The starting design was a small helical binder of 92 residues, modelled against a STAS/SEC14 domain-containing protein from Pontibacter.

Target: MVLFKTSKVSIYFNRPANLLQITWIQKPCMAEFKAAYLSALYFVETQPCIRLFYTDQILIGAFDAQQEGWLVQEFYPKVQHIITEDIWAAVVFSEDHFKAIVSNYKVPSALPVQRFIHFNYFTNRQEAELWLKEMKKGQNLLVAMPGSDL

Starting design: NNFPYFGVSLLNLAINLVRLIIRKARALPKKTKASKEFIKDLKKLLKKLKKAVKNGTTVSAEVVKKIADKYSKPLPEFADDLKILSNYEKKQ

Modelled complex:
């Protein structure tokens, strides 16, 4: 189910997986960035059981500092207000961008608002999808054994 | 670039770097004894890293250094990747 689509971004809800997917095609300006994420927020308000999120940034790399600041300061707190439980977010990058992230990783100054969001960063789409499937299994079945599948 | 770091554990970054290196090693057009042993040792490291995530523990930097020391010369195409992995583990 396509929720939002421009020349720069597609947002899709995978209902069988209960998974919200964002695919970035081109770097957005701030207005386009906010429009995409606010469209996703509106849908999450109607579907507050969503816990699994996927963002493909292979083609665009990182967001700029203003975009990341808006996510941290305004967007993630809004999500937390709607979803009172933890959520899982897979982000997929190119190999070169991922290695740059790992090489430049710093211990963040304390911003606790994102502790409810479990981020993980990948360079392979299938590995990201598998990780989200494993997280879904852990949420839905408390007796499920970790790593019991494939 | 910006630092997309909140909620990302050092162990998860290491896990996904090891997976990337395994994929690159598996994509080699010709397997040697060294490349097969490399993949096997990386799979063992991957298992240790996954267990550390599950248990809330760490993996020794010495384990990672052992792999880097063993394979940087026989497989020089992976030397930079192994350096990134080794330096990253020291940040723990």
């Amino acid at each position: 189910m396509v929720l939002f689509k421009t020349s720069k971004v597609s947002i899709y809800f995978n209902r069988p997986a209960n998974l919200l997917q964002i695919t970035w095609i081109q770097k957005p300006c701030m207005a386009e960035f906010k429009a995409a994420y606010l469209s996703a927020l509106y849908f999450v308000e109607t579907q507050p059981c969503i816990r699994l999120f996927y963002t493909d940034q292979i083609l665009i790399g990182a967001f700029d500092a203003q975009q990341e600041g808006w996510l941290v300061q305004e967007f993630y707190p809004k999500v937390q207000h709607i979803i009172t439980e933890d959520i899982w977010a897979a982000v997929v990058f190119s190999e070169d961008h991922f290695k740059a992230i790992v090489s430049n990783y710093k211990v963040p100054s304390a911003l606790p608002v994102q502790r409810f969001i479990h981020f993980n960063y990948f360079t392979n789409r299938q590995e990201a999808e598998l990780w989200l499937k494993e997280m879904k299994k852990g949420q839905n079945l408390l007796v499920a054994m970790p790593g019991s599948d494939l | 670039n910006n630092f997309p770091y909140f909620g990302v554990s050092l162990l998860n970054l290491a896990i996904n770097l090891v997976r990337l290196i395994i994929r690159k090693a598996r994509a080699l057009p010709k397997k040697t004894k060294a490349s097969k042993e490399f993949i096997k040792d990386l799979k063992k490291l991957l298992k240790k890293l996954k267990k550390a995530v599950k248990n809330g523990t760490t993996v020794s930097a010495e384990v990672v250094k052992k792999i880097a020391d063993k394979y940087s010369k026989p497989l020089p195409e992976f030397a930079d990747d192994l350096k990134i992995l080794s330096n990253y583990e020291k940040k723990q």

The binder's first helix lay across the target's F98, V102 and Y105 and reached the strand from F119 to F122. Its N-terminal loop ran beside that strand, while its fourth helix met the target's K99 and V102. All structures and effects on binding described here came from computer prediction, not laboratory measurement. Each candidate carried substitutions in the template, the best binder so far.

## Candidate 1

In simulations, the N12S, L20G, I84M variant bound far less favorably than the template. No reliable pose emerged. In the first helix, N12 had touched the target's N120, and L20 its E95 and K99; in the fourth, I84 had covered K99 and V102. Glycine removes a side chain and destabilizes helices, making L20G a plausible cause.

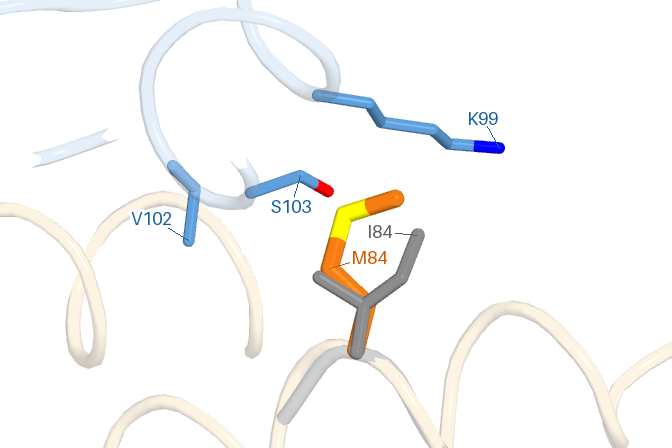
I84M overlaid on the earlier pose near target K99, V102 and S103, with the old side chain gray, the new orange and the target's residues blue. The close-ups each come from a single predicted structure, whose polar contacts are dashed; the discussion ignores those that don't recur across predictions.

## Candidate 2

Upon F6N and N12M, the complex was predicted to form more readily. Loop residue F6 had rested on the target's P108 and Q114; in a shifted pose, N6 hydrogen-bonded to Q114 and Y121 and touched F119. M12 kept the contact with N120, and binder K24 gained a salt bridge to target E95. The polar loop residue may have suited this site better. Both substitutions entered the template.

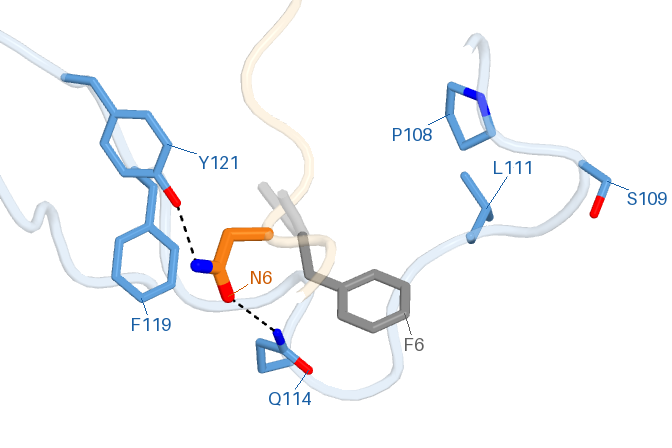
F6N near target P108, Q114, F119 and Y121.

## Candidate 3

The F3Y, L10T variant seemed, in the model, to bind about as strongly as the template, which was retained. Loop residue 3 added the target's A62 and H97 to its contact with I101, while the shorter T10, in the first helix, only grazed Y105. Gain and loss may have cancelled.

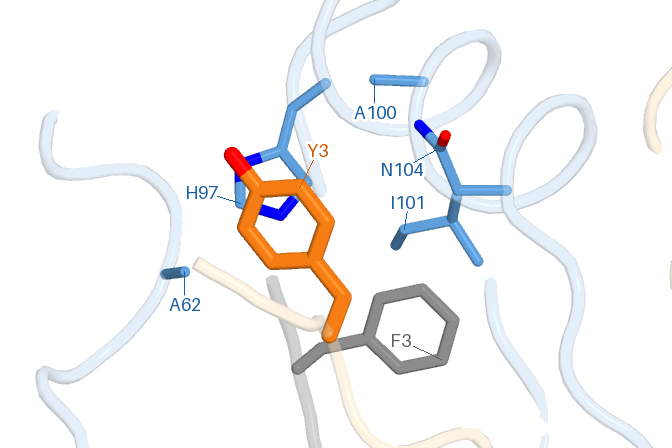
F3Y near target A62, H97 and I101.

## Candidate 4

With L17R, K24F and K91R, predicted binding got far worse, leaving no dependable pose. In the first helix, L17 had lain against target F98 and K24 had paired with E95; in the fourth, K91 had bonded to the backbone of S103 and Y105. A charge in leucine's hydrophobic niche was a likely liability.

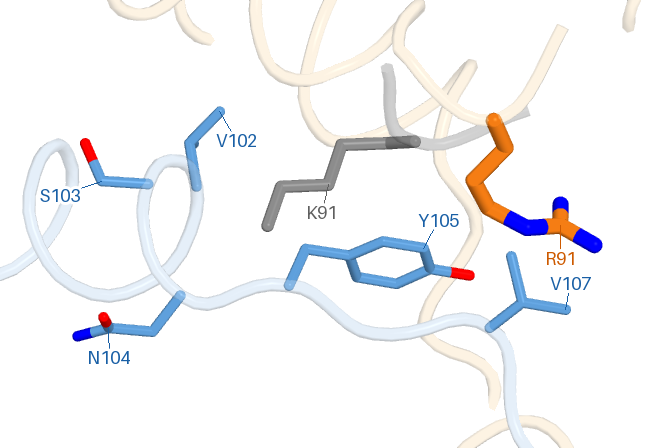
K91R overlaid on the earlier pose near target S103 and Y105.

## Candidate 5

Simulated with V8N, S9D and L17E, the binder bound far less favorably and found no convincing pose. Loop residue V8 had contacted the target's F119 and Y121, whereas S9 had only brushed Y105. Two hydrophobic side chains facing aromatic rings had become polar or charged, probably making their burial costly.

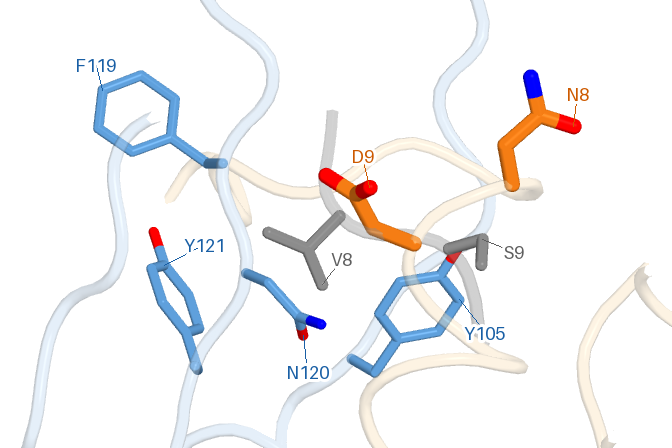
V8N and S9D overlaid on the earlier pose near target Y105, F119 and Y121.

## Candidate 6

Upon N16H and I84E, the modelled complex formed far less readily, with no trustworthy pose. N16, in the first helix, had touched target F98 and F122 while hydrogen-bonding to N120 and the Y121 backbone. Histidine may not have matched that geometry, and glutamate may have suited V102 poorly.

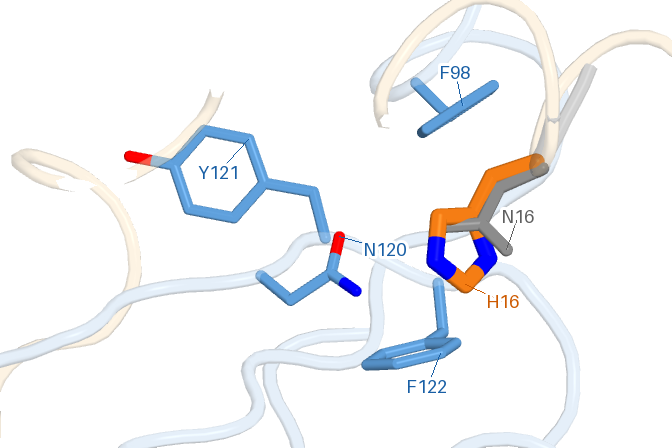
N16H overlaid on the earlier pose near target F98, N120, Y121 and F122.

## Candidate 7

The M12N, L17F variant appeared in prediction to bind about as strongly as the template, and was not adopted. N12 still met target N120, and F17 extended from F98 to K99, though binder K24 lost its bridge to E95. Position 17 apparently accepted a larger hydrophobic group.

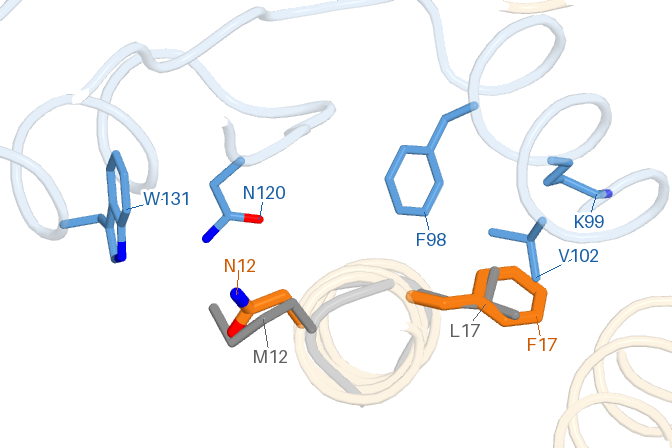
L17F and M12N near target F98, K99 and N120.

## Candidate 8

With Y5H, N6R and Y88H, predicted binding got better. R6 exchanged asparagine's hydrogen bonds for a salt bridge to target E68 and lay against F119 and Y121, a setting suited to its long stem and charged tip. Neither tyrosine had held a steady contact, but loop residue H5 reached target Y105, and H88, in the fourth helix, met V102 and Y105. The credit could not be divided, and all three entered the template.

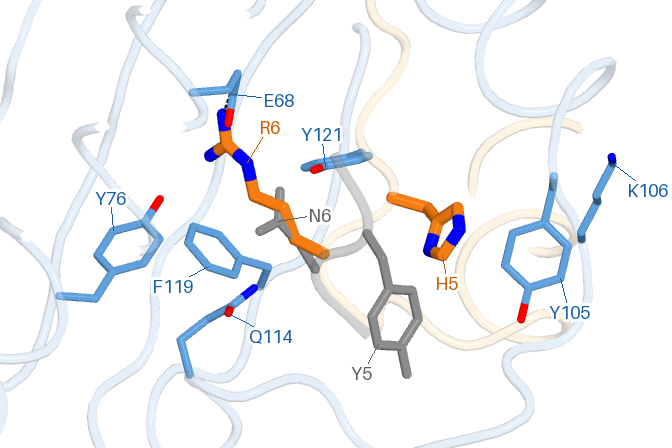
N6R and Y5H near target E68, Y105, F119 and Y121.

## Candidate 9

In simulations, the F3Y, G7A, K24M variant bound about as favorably as the template, which stood. Y3 kept target I101 but traded H97, A100 and N104 for E68. Loop residue 7 remained marginal. M24 removed a positive charge near target K99, without evident net benefit.

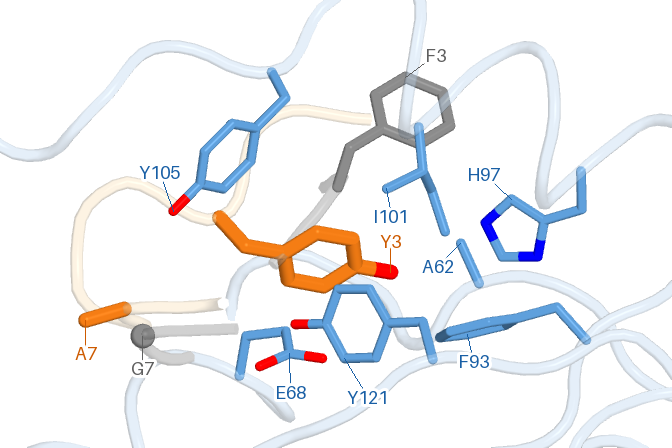
F3Y and G7A near target E68, H97 and I101, with the old binder overlaid on the new pose.

## Candidate 10

Upon R6Q, L10K and D81Y, the complex was expected to form about as readily, and the template was kept. Q6 gave up the bridge to target E68, while K10 preserved leucine's packing and backbone hydrogen bond with Y105. Y81, in the fourth helix, touched target K99 instead of pairing with its charge. New bridges from binder D80 to K99 and K24 to E95 may have compensated.

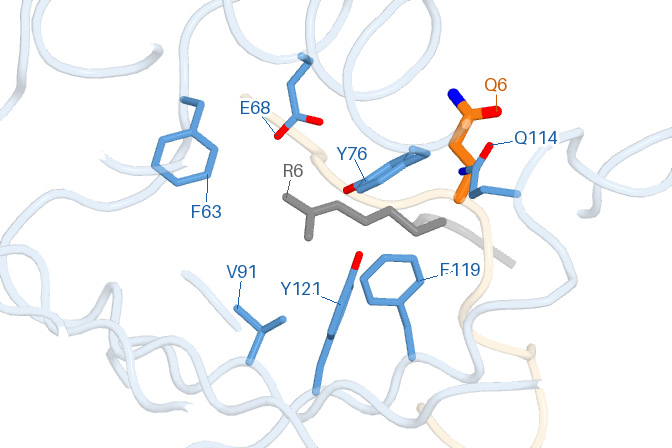
R6Q near target E68, F119 and Y121.

## Candidate 11

The R19E, R23E, K24Q variant was predicted to bind far less strongly. Both first-helix arginines had contacted target E127, with R23 forming a salt bridge and hydrogen-bonding to T123. E19 made no lasting contact, and E23 sat near the like-charged E95. Charge reversal beside this acidic patch probably outweighed Q24's new hydrogen bonds to E95 and K99.

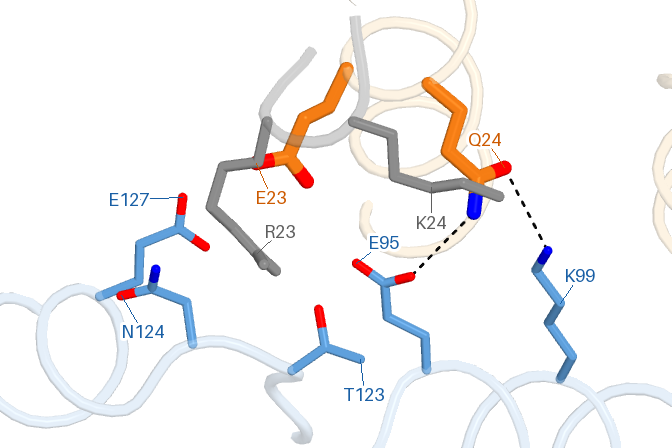
R23E and K24Q near target E95, K99, T123 and E127.

## Candidate 12

With H5M and R19G, computed binding got worse. M5 still touched target Y105 and added a backbone hydrogen bond to Q114, but G19 left E127, and binder P4 lost its backbone bond to Y121. Glycine may have weakened the helix, or the loop may have settled less well.

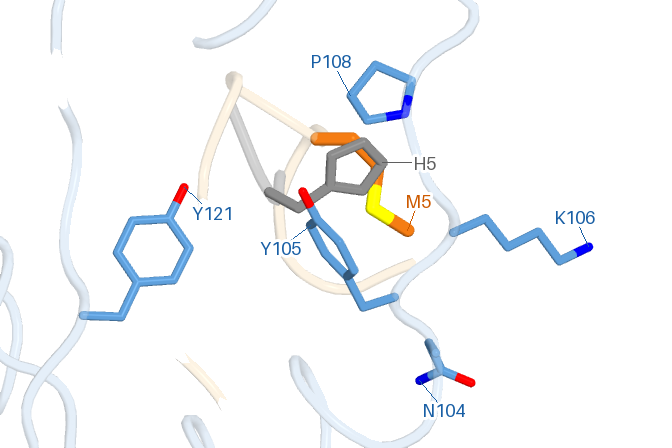
H5M near target Y105, P108 and Y121.

## Candidate 13

Simulations had the N2E, M12L, L17F variant binding about as favorably as the template, which remained. Loop residue 2 went from glancing contacts to no steady ones, and L12 kept target N120. F17 spread across F98, K99 and V102, but binder L20 lost K99, perhaps offsetting the added coverage.

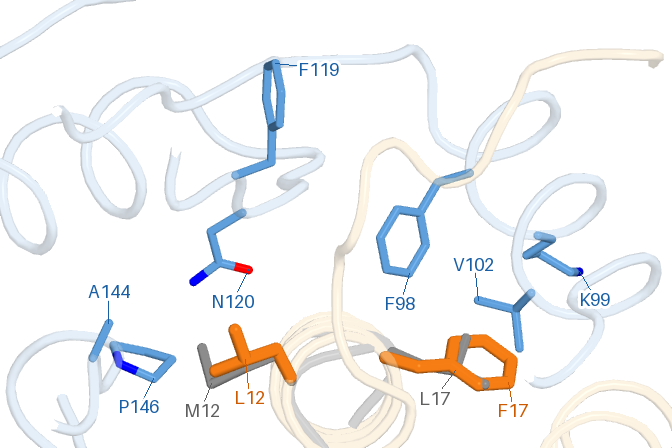
L17F and M12L near target F98, K99, V102 and N120.

## Candidate 14

Upon L20W and D81P, the predicted complex formed far less readily. W20 kept leucine's contacts with target E95 and K99 and added a hydrogen bond to E95. P81 lost the salt bridge to K99. Proline could have distorted the fourth helix, and tryptophan could have been too bulky.

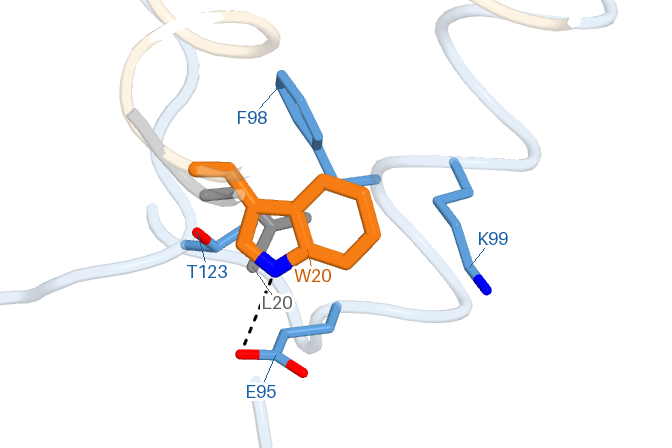
L20W near target E95, F98 and K99.

## Candidate 15

The L10Q, L17E, R23V variant seemed, by computation, to bind far less strongly, and had no credible pose. The substitutions altered the binder's partners for target Y105, F98 and E127, respectively. Valine could not replace arginine's salt bridge, and a charge at position 17 again accompanied loss of the pose.

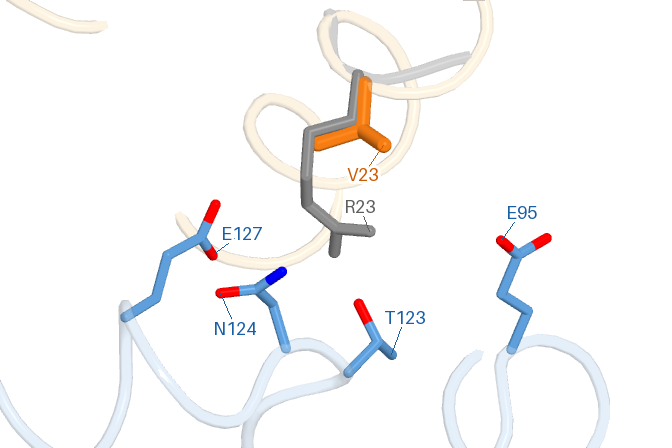
R23V overlaid on the earlier pose near target T123, N124 and E127.

## Candidate 16

With F3L, R6I and N16Y, modelled binding got far worse. The pose shifted: L3 lay against target F93, I101 and Y121, and I6 retained only F119. Y16 still hydrogen-bonded to N120, but it and binder P4 both lost their bonds to the Y121 backbone. A large ring at position 16 may have displaced the binder from the strand.

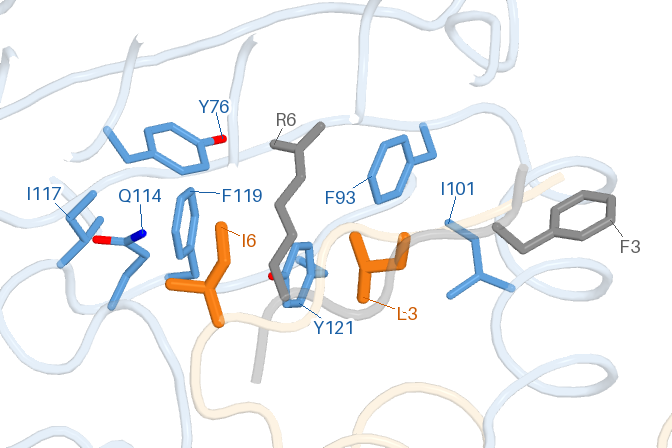
R6I and F3L near target F93, I101, F119 and Y121.

## Candidate 17

In simulations, the N1Q, R19A variant bound about as favorably as the template and did not replace it. Terminal Q1 brushed target A62, where asparagine had made no steady contact. A19 scarcely reached E127, while binder K24 regained its bridge to E95. Arginine thus looked dispensable at position 19, at least when replaced by helix-friendly alanine.

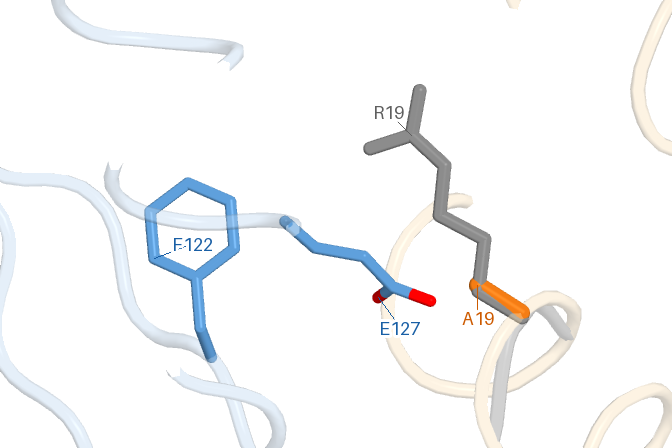
R19A near target F122 and E127.

## Candidate 18

Upon L10N and L20W, the complex was predicted to form far less readily. N10 still touched target Y105 but lost the backbone hydrogen bond. W20 again bonded to E95, while binder L13 lost F98. Tryptophan's bulk may have lifted the helix, although it was never tested alone.

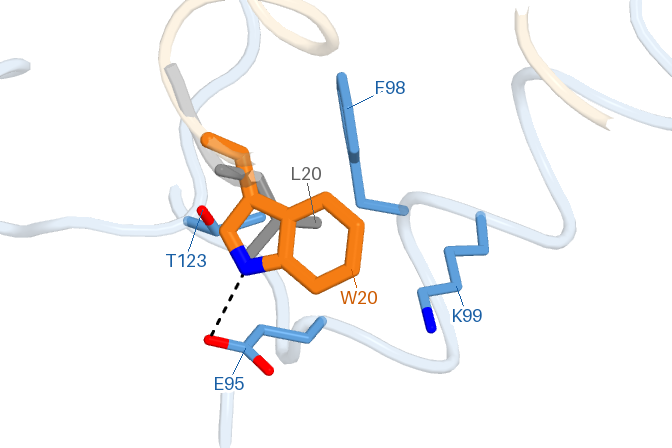
L20W beside target E95, F98 and K99.

## The resulting design

The best design was candidate 8, which differed from the start by Y5H, F6R, N12M and Y88H. Its predicted binding was far better than the starting design's, with a confidently modelled interface.

Final design: NNFPHRGVSLLMLAINLVRLIIRKARALPKKTKASKEFIKDLKKLLKKLKKAVKNGTTVSAEVVKKIADKYSKPLPEFADDLKILSNHEKKQ

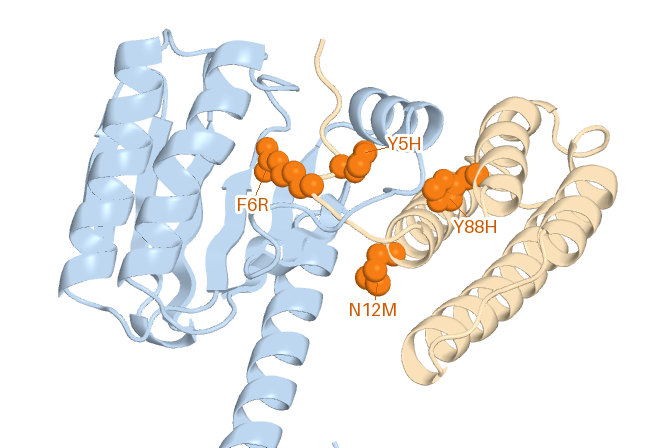
The final complex, with the target pale blue, the binder pale orange and the side chains changed from the start as orange spheres.

The predictions favored a hydrophobic face on the binder's first helix: L13 against the target's F98, Y105 and Y121, leucine or phenylalanine at 17 against F98, and leucine at 20 against E95 and K99. They also favored N16's compact amide at the target strand, R23's positive charge beside E127, and hydrophobic V8 and I84 on the flanks. The best design added R6 near target E68 and histidines around Y105, although the R6 salt bridge appeared replaceable. Binder positions 3, 12 and 24 tolerated some variety.

Because substitutions always came in groups, the warnings remained inferences. The predictions disfavored designs with a charge at 17, a ring at 16, glycine or tryptophan at 20, acidic residues facing the target's E127, or glycine or proline introduced into the contacting helices.